The target is the membrane-bound lysozyme inhibitor of c-type lysozyme from Cognatishimia.

Target sequence: MRTSSYVTFGLCAALALTAMSGCSRLKKDDGLRFDGERMRISAKRIDKDDRTFFTVTAGPVSRSLEGAKGAAHYGGTEYCIENFGTSTIKWDVDPLSEEAATQVNRDSLILKGQCRP

Starting binder: SEIRRKRREFRKRYLEIIASRDAEAAIRLLEDMHKYMLEVLSPEQKKEFEREAEELRKELIEELKKKGKMTEEDIKALLKYFRIVDKFFKLLLQ

Structure prediction before any mutation:
Amino acid sequence: MRTSSYVTFGLCAALALTAMSGCSRLKKDDGLRFDGERMRISAKRIDKDDRTFFTVTAGPVSRSLEGAKGAAHYGGTEYCIENFGTSTIKWDVDPLSEEAATQVNRDSLILKGQCRP
Amino acid sequence: SEIRRKRREFRKRYLEIIASRDAEAAIRLLEDMHKYMLEVLSPEQKKEFEREAEELRKELIEELKKKGKMTEEDIKALLKYFRIVDKFFKLLLQ
Repeated sequence: MRTSSYVTFGLCAALALTAMSGCSRLKKDDGLRFDGERMRISAKRIDKDDRTFFTVTAGPVSRSLEGAKGAAHYGGTEYCIENFGTSTIKWDVDPLSEEAATQVNRDSLILKGQCRP
Repeated sequence: SEIRRKRREFRKRYLEIIASRDAEAAIRLLEDMHKYMLEVLSPEQKKEFEREAEELRKELIEELKKKGKMTEEDIKALLKYFRIVDKFFKLLLQ
């Protein structure tokens, strides 16, 4: 029985993923990298009366603009899935577009969207 | 439940793929979601799922086989497929 080392590597990866409970743990980047870089990600509502409107902040952009764009897409998508069960989002500026580069402030990419249940 | 567990599993894998842009991981996820949907959907739901999703899955897999890293267009296509799958998860859980 010679599966021990391979199973151990697989189990460690699986345990790390299953240890991420609750939506806020995904923001901690439990091993997640975007364009090879670790990113800080924060998503929060911006309208007290309609929680489908959110902002996502991702950075540092100086490590990778492409990484920050991927991180913002991740954070907004996770927010809408966890809060409204939808991956459909109307973005003010699409995180996967070239235009996203214009939304950088103080080394953070800041994007807004609305979850569309 | 088992359905909720698989939905969480697929959500995590999707999110990891948009971070890594790993085309091979995306192919595996597409195949696993397809297989699971065919296992758990009723005959009627299965027909509807295949009508909505089959061409997209096939086209995306063929494109991803050509590369190791996903483009932004590939990620948008994966998201479109993921949305279809998640729609059927909602039906299964309600």

All structures and outcomes here are computed predictions, and none has been verified by measurement.

## Position 15

The starting binder has no reliable placement on the target, so its contacts are unknown. What does L15F, in its first helix, do?

Computed binding goes down. The variant cannot be placed either, which leaves the cause open, and the start remains the parent.

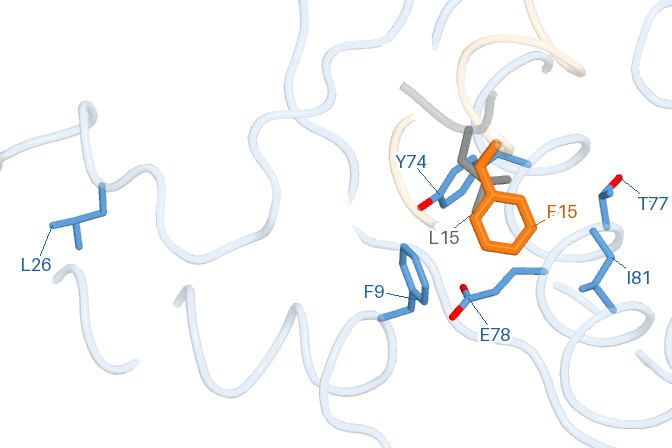
L15F near target Tyr74, Thr77, Glu78 and Ile81, with the old side chain gray, the new one orange and target residues blue. The close-ups each come from a single predicted structure, whose polar contacts are dashed; some don't hold up in repeat predictions, and the text doesn't count them.

## Position 18

How does I18F, an aromatic ring one turn farther along that helix, fare?

It is expected to hurt and is dropped. There are still no dependable contacts to explain why.

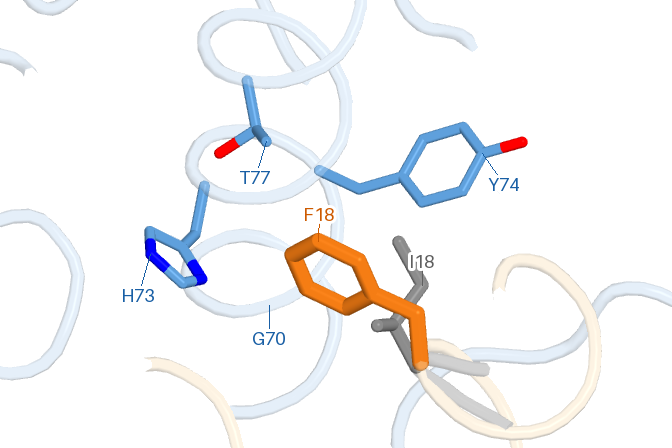
I18F beside target His73, Tyr74 and Thr77, with the parent overlaid on the variant.

## Positions 19 and 83

What if A19E+R83H adds an acid to the binder's first helix and replaces an arginine in its fourth?

The pair is computed to be unfavorable. Placement stays uncertain, and neither edit can be blamed alone.

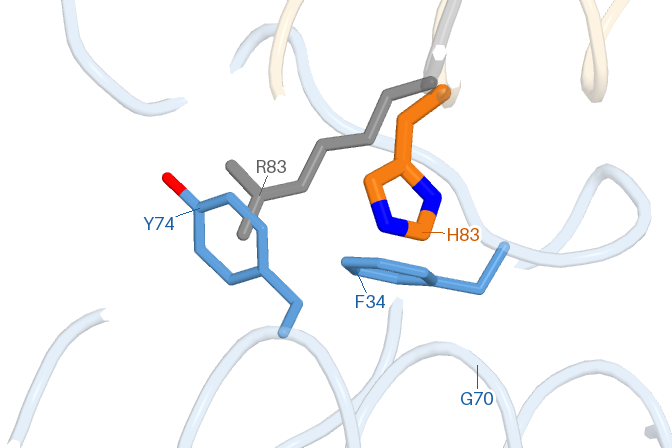
R83H with target Phe34, Gly70 and Tyr74, the parent overlaid on the variant.

## Positions 14 and 19

Y14D+A19I trades a ring for an acid and enlarges an alanine, both in the first helix. Which way does the prediction move?

Computed binding goes down, again without a trustworthy interface to interpret. The parent is unchanged.

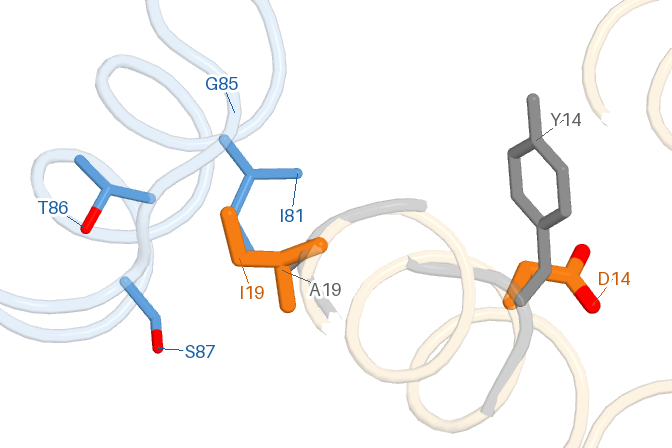
Y14D+A19I with target Ile81, Thr86 and Ser87, the parent overlaid on the variant.

## Positions 11 and 83

What happens when R11H+R83E replaces one arginine in the first helix and another in the fourth?

The pair is expected to help, and this variant becomes the parent. The binder now has a defined placement, with His11 against target Ile81 and Glu83 grazing target Ser87 and Thr88. A more compact side chain at 11 or less positive charge may suit this patch, but the edits' shares cannot be separated.

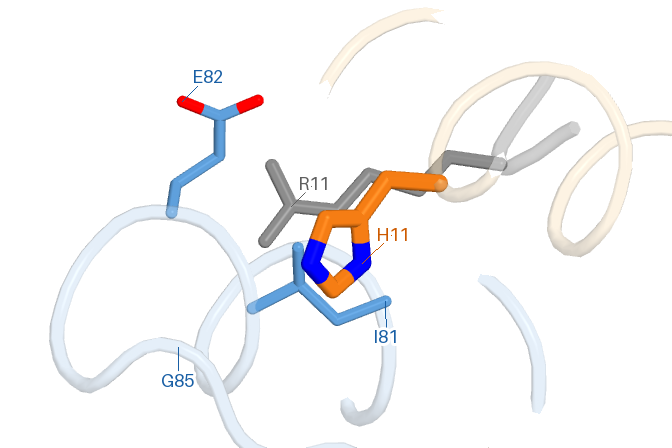
R11H near target Ile81, Glu82 and Gly85.

## Tyrosine at 15

Binder Leu15 nestles among Tyr74, Thr77, Glu78 and Ile81 on a target helix. What does L15Y do there?

Computed binding falls sharply, and the placement becomes uncertain. The ring is probably too bulky for this spot, which would also fit the L15F result.

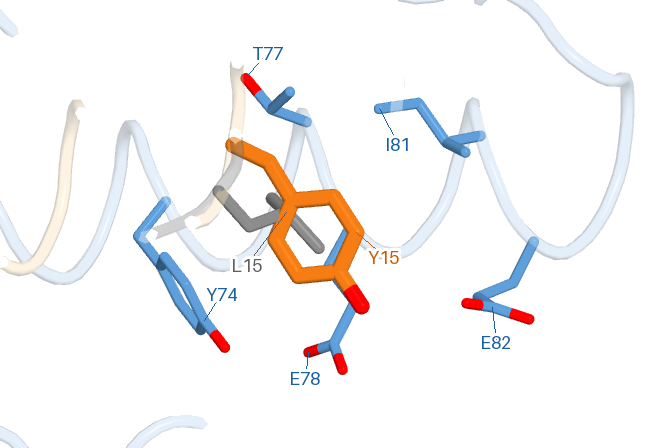
L15Y among target Tyr74, Thr77, Glu78 and Ile81.

## Position 21

Arg21, in a binder loop, only brushes target Leu96. How does R21G compare?

It is computed to be unfavorable, and the binder loses its defined position. So light a contact explains little, though glycine may loosen the loop.

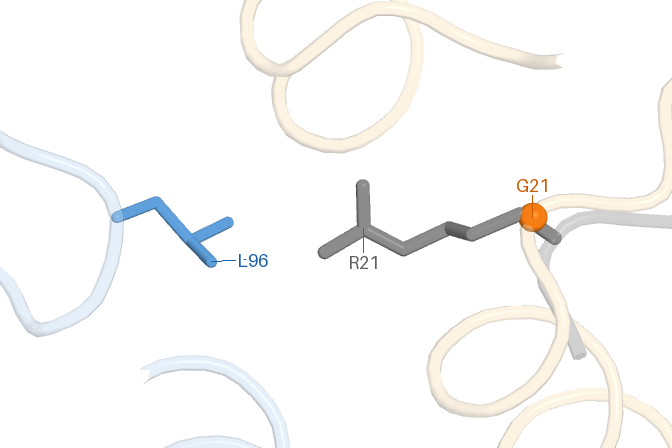
R21G near target Leu96.

## Leucine at 83

Binder Glu83 lies at the fringe of target Ser87 and Thr88. What follows from making it hydrophobic with E83L?

The edit is expected to hurt badly, and no reliable placement remains. An acid may suit this hydroxyl-rich loop better than leucine, though its faint contacts do not account for the size of the effect.

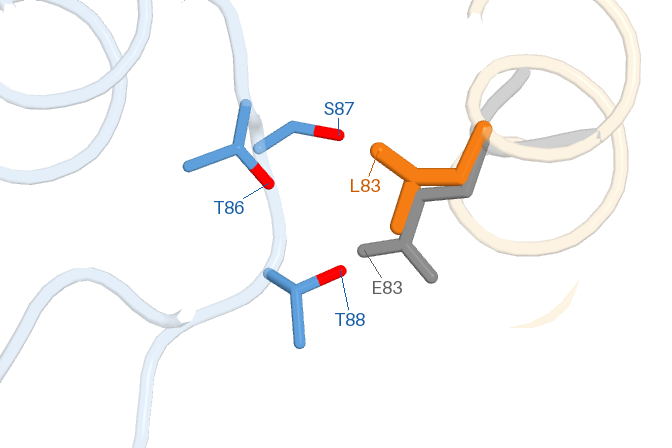
E83L by target Thr86, Ser87 and Thr88, with the variant overlaid on the parent.

## Positions 15 and 90

Binder Leu15 rests on the target helix, while Lys90, in the binder's fourth helix, has no consistent partner. What does L15I+K90H do?

Computed binding drops steeply, and the interface is no longer defined. Isoleucine branches closer to the backbone and may fit less well than leucine, but K90H could also be responsible.

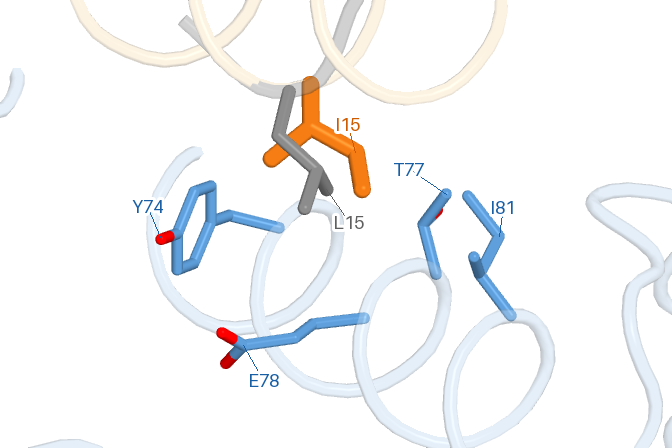
L15I among target Tyr74, Thr77, Glu78 and Ile81.

## Serine at 15

What if L15S puts a small polar group where the leucine meets target Tyr74, Thr77, Glu78 and Ile81?

This is computed to be strongly unfavorable, and the variant cannot be placed with confidence. With both rings and serine faring poorly, the site seems to need leucine's size and shape as well as its hydrophobicity.

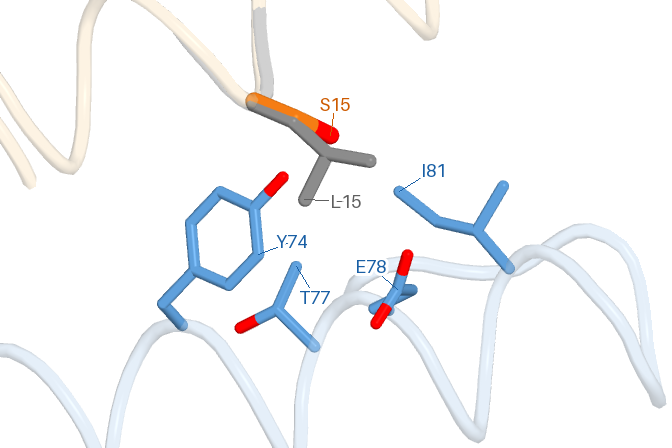
L15S by target Tyr74, Thr77, Glu78 and Ile81, with the variant overlaid on the parent.

## Position 82

Phe82, in the binder's fourth helix, makes glancing contact with target Ser87. How does F82D fare?

Computed binding goes up greatly, and the edit joins the parent. Asp82 hydrogen-bonds to target Ser87. Binder Asp86 also gains hydrogen bonds to target Thr86 and the Ser87 backbone, and binder Lys90 settles against target Pro117. A short acceptor in place of a bulky ring probably lets the helix engage this polar loop.

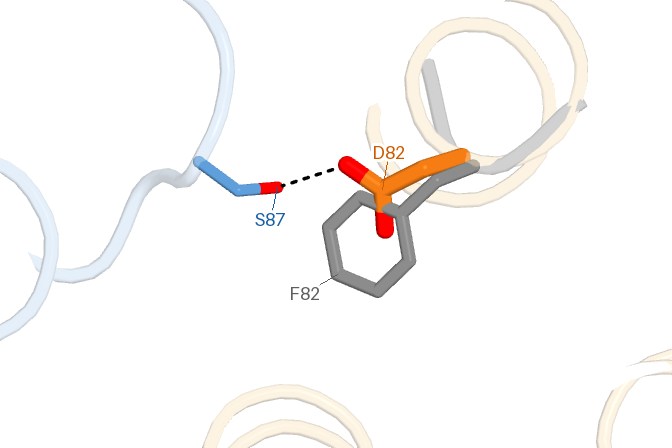
F82D beside target Ser87, with the old binder overlaid on the variant.

## Position 86

Binder Asp86 hydrogen-bonds to target Thr86, Thr88 and the Ser87 backbone. What comes of D86L, similar in shape but nonpolar?

It is expected to hurt. Leu86 lies against target Thr86 and Ser87 without those bonds. Binder Arg7 loses its bond to the target Gly85 backbone, and binder His11 parts from target Ser87. Packing alone apparently cannot replace the polar network.

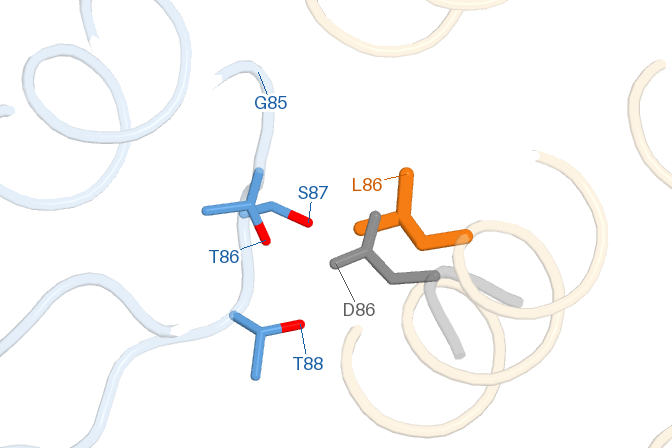
D86L near target Gly85, Thr86, Ser87 and Thr88.

## Positions 72 and 82

In the fourth helix, binder Glu72 forms a salt bridge with target Lys69, leans on Leu96 and lies near the like-charged Glu66. Binder Asp82 bonds to target Ser87. What does E72K+D82T do?

The pair is computed to be highly unfavorable. Lys72 pairs with target Glu66 but sits near Lys69, exchanging one repulsion for another, and Thr82 only skims Ser87. Binder His11 and Lys76 lose their bonds to target Ser87 and the Leu96 backbone, respectively. Either edit could drive the decline.

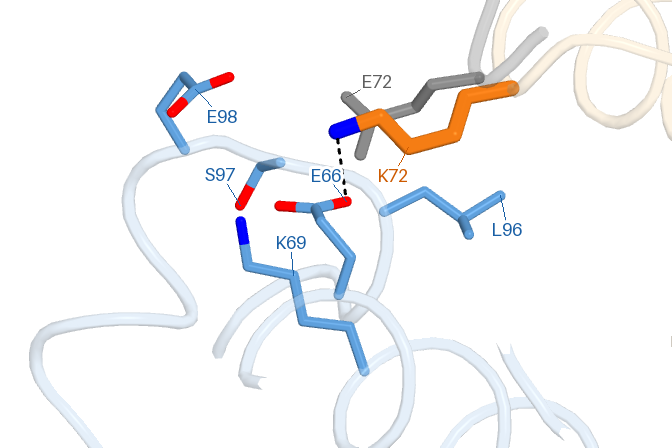
E72K near target Glu66, Lys69 and Leu96.

## Position 79

Binder Leu79, also in the fourth helix, lightly touches target His73 and Leu96. What is the effect of L79T?

It is computed to be favorable and is carried forward. Thr79 touches the same residues just as lightly, so the contacts do not explain the gain. A smaller side chain may simply be easier to accommodate.

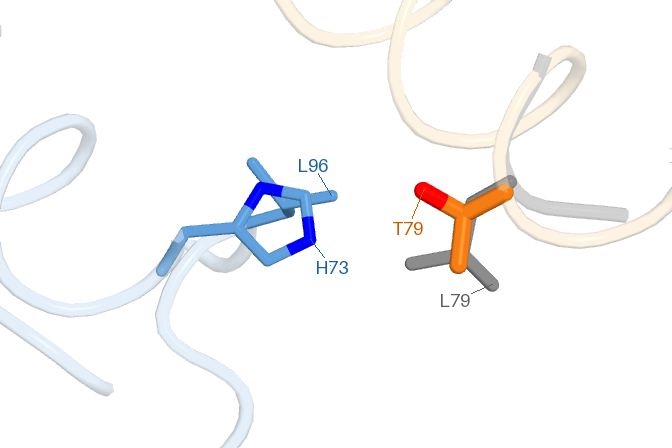
L79T near target His73 and Leu96.

## Leucine at 18

Binder Ile18 sits against target His73, Tyr74 and Thr77. How does the switch to its isomer, I18L, compare?

Computed binding is about the same, and the parent keeps isoleucine. Leu18 meets the same residues, suggesting that either aliphatic shape fits. Binder Thr79 gains packing with target His73, and binder Lys90 a bond to target Thr88, without clear benefit.

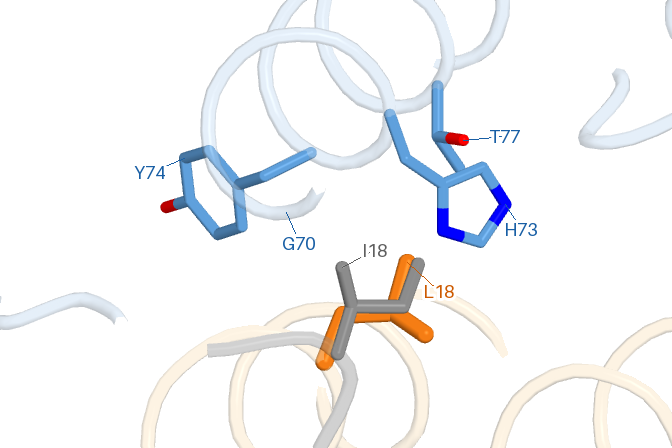
I18L beside target His73, Tyr74 and Thr77.

## Positions 76 and 86

Binder Lys76 lies along target Leu96 and bonds to its backbone, while binder Asp86 bonds to the target's Thr86 to Thr88 loop. What does K76H+D86K do?

It is expected to hurt severely. His76 just reaches target Asp94 and Leu96, and Lys86 finds no lasting partner. Binder Arg7 and His11 also lose their hydrogen bonds. Lysine cannot accept hydrogen bonds as aspartate does, and histidine has a shorter reach than lysine, so both edits may contribute.

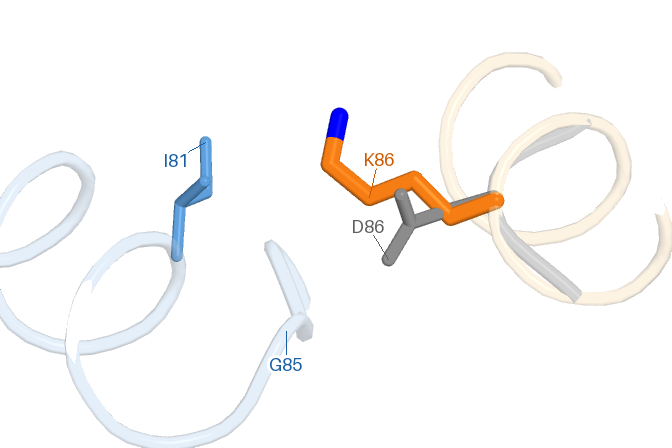
D86K with target Ile81 and Gly85, the parent overlaid on the variant.

## Tyrosine at 18

What if I18Y places a phenol ring where the isoleucine meets target His73, Tyr74 and Thr77?

Computed binding goes far down. Tyr18 keeps His73 and Thr77 but loses Tyr74. Binder Tyr14 comes away from target Thr77 and Ser87, and binder Ile75 from target Leu96. The ring may wedge the surfaces apart, consistent with I18F.

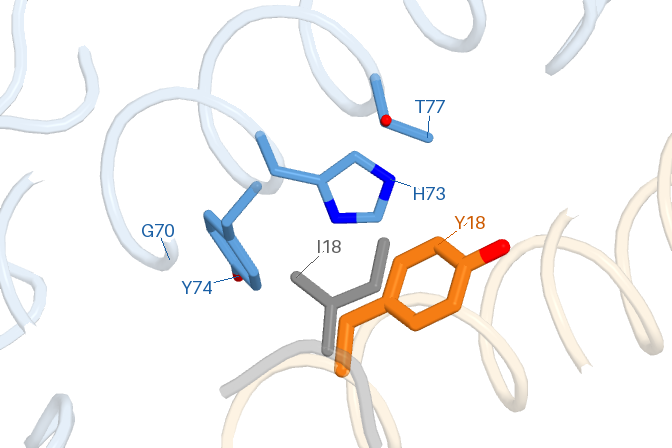
I18Y beside target Gly70, His73, Tyr74 and Thr77.

## Positions 19 and 86

Binder Ala19 tucks against target Phe34 and Tyr74, and binder Asp86 bonds to target Thr86, Ser87 and Thr88. How does A19Y+D86S fare?

The pair is computed to be very unfavorable. Tyr19 adds contact with target Leu32, but Ser86 bonds only to Thr88. Binder Arg7 loses target Gly85, and binder Glu72 loses target Lys69 and Leu96. The thinner polar network, a shift forced by the ring, or both may be the cause.

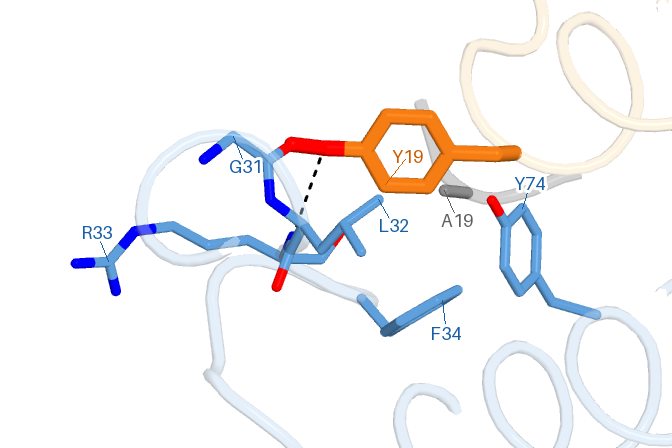
A19Y near target Leu32, Phe34 and Tyr74.

## What the target wants

The best design carries R11H+L79T+F82D+R83E, and its computed binding is far above that of the start.

Final sequence: SEIRRKRREFHKRYLEIIASRDAEAAIRLLEDMHKYMLEVLSPEQKKEFEREAEELRKELIEELKKKGKMTEEDIKALTKYDEIVDKFFKLLLQ

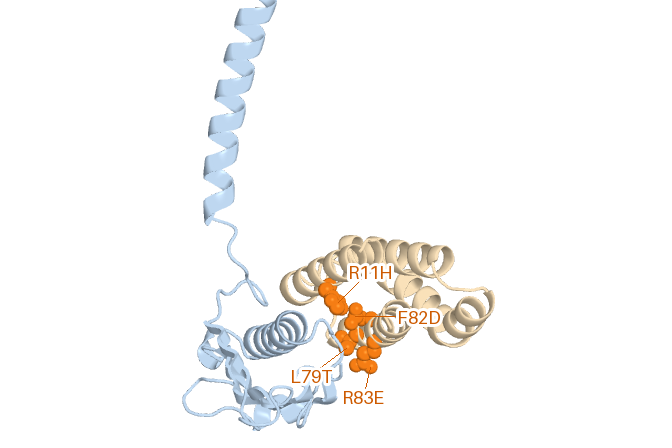
The final complex, with the target pale blue, the binder pale orange and side chains that differ from the start as orange spheres.

The predictions favor a binder that meets the target's His73 to Ile81 helical stretch with medium-sized aliphatic side chains: leucine at 15 and isoleucine or leucine at 18. Binder Tyr14 and Ala19 add packing on either side. Aromatic rings at 15 or 18 are disfavored, as is serine at 15.

At the target's Gly85 to Thr88 loop, they favor hydrogen-bonding partners, especially aspartates at binder 82 and 86, joined by Arg7 and His11, with Glu83 at the edge. The hydrophobic residues tried at 82, 83 and 86 all fare worse than the acids.

Elsewhere on the fourth helix, the favored design pairs Glu72 with target Lys69, sets Ile75 and Lys76 against target Leu96, and extends Lys90 to target Arg116 and Pro117, though none of these binder residues is tested alone. At 79, the predictions prefer threonine to leucine.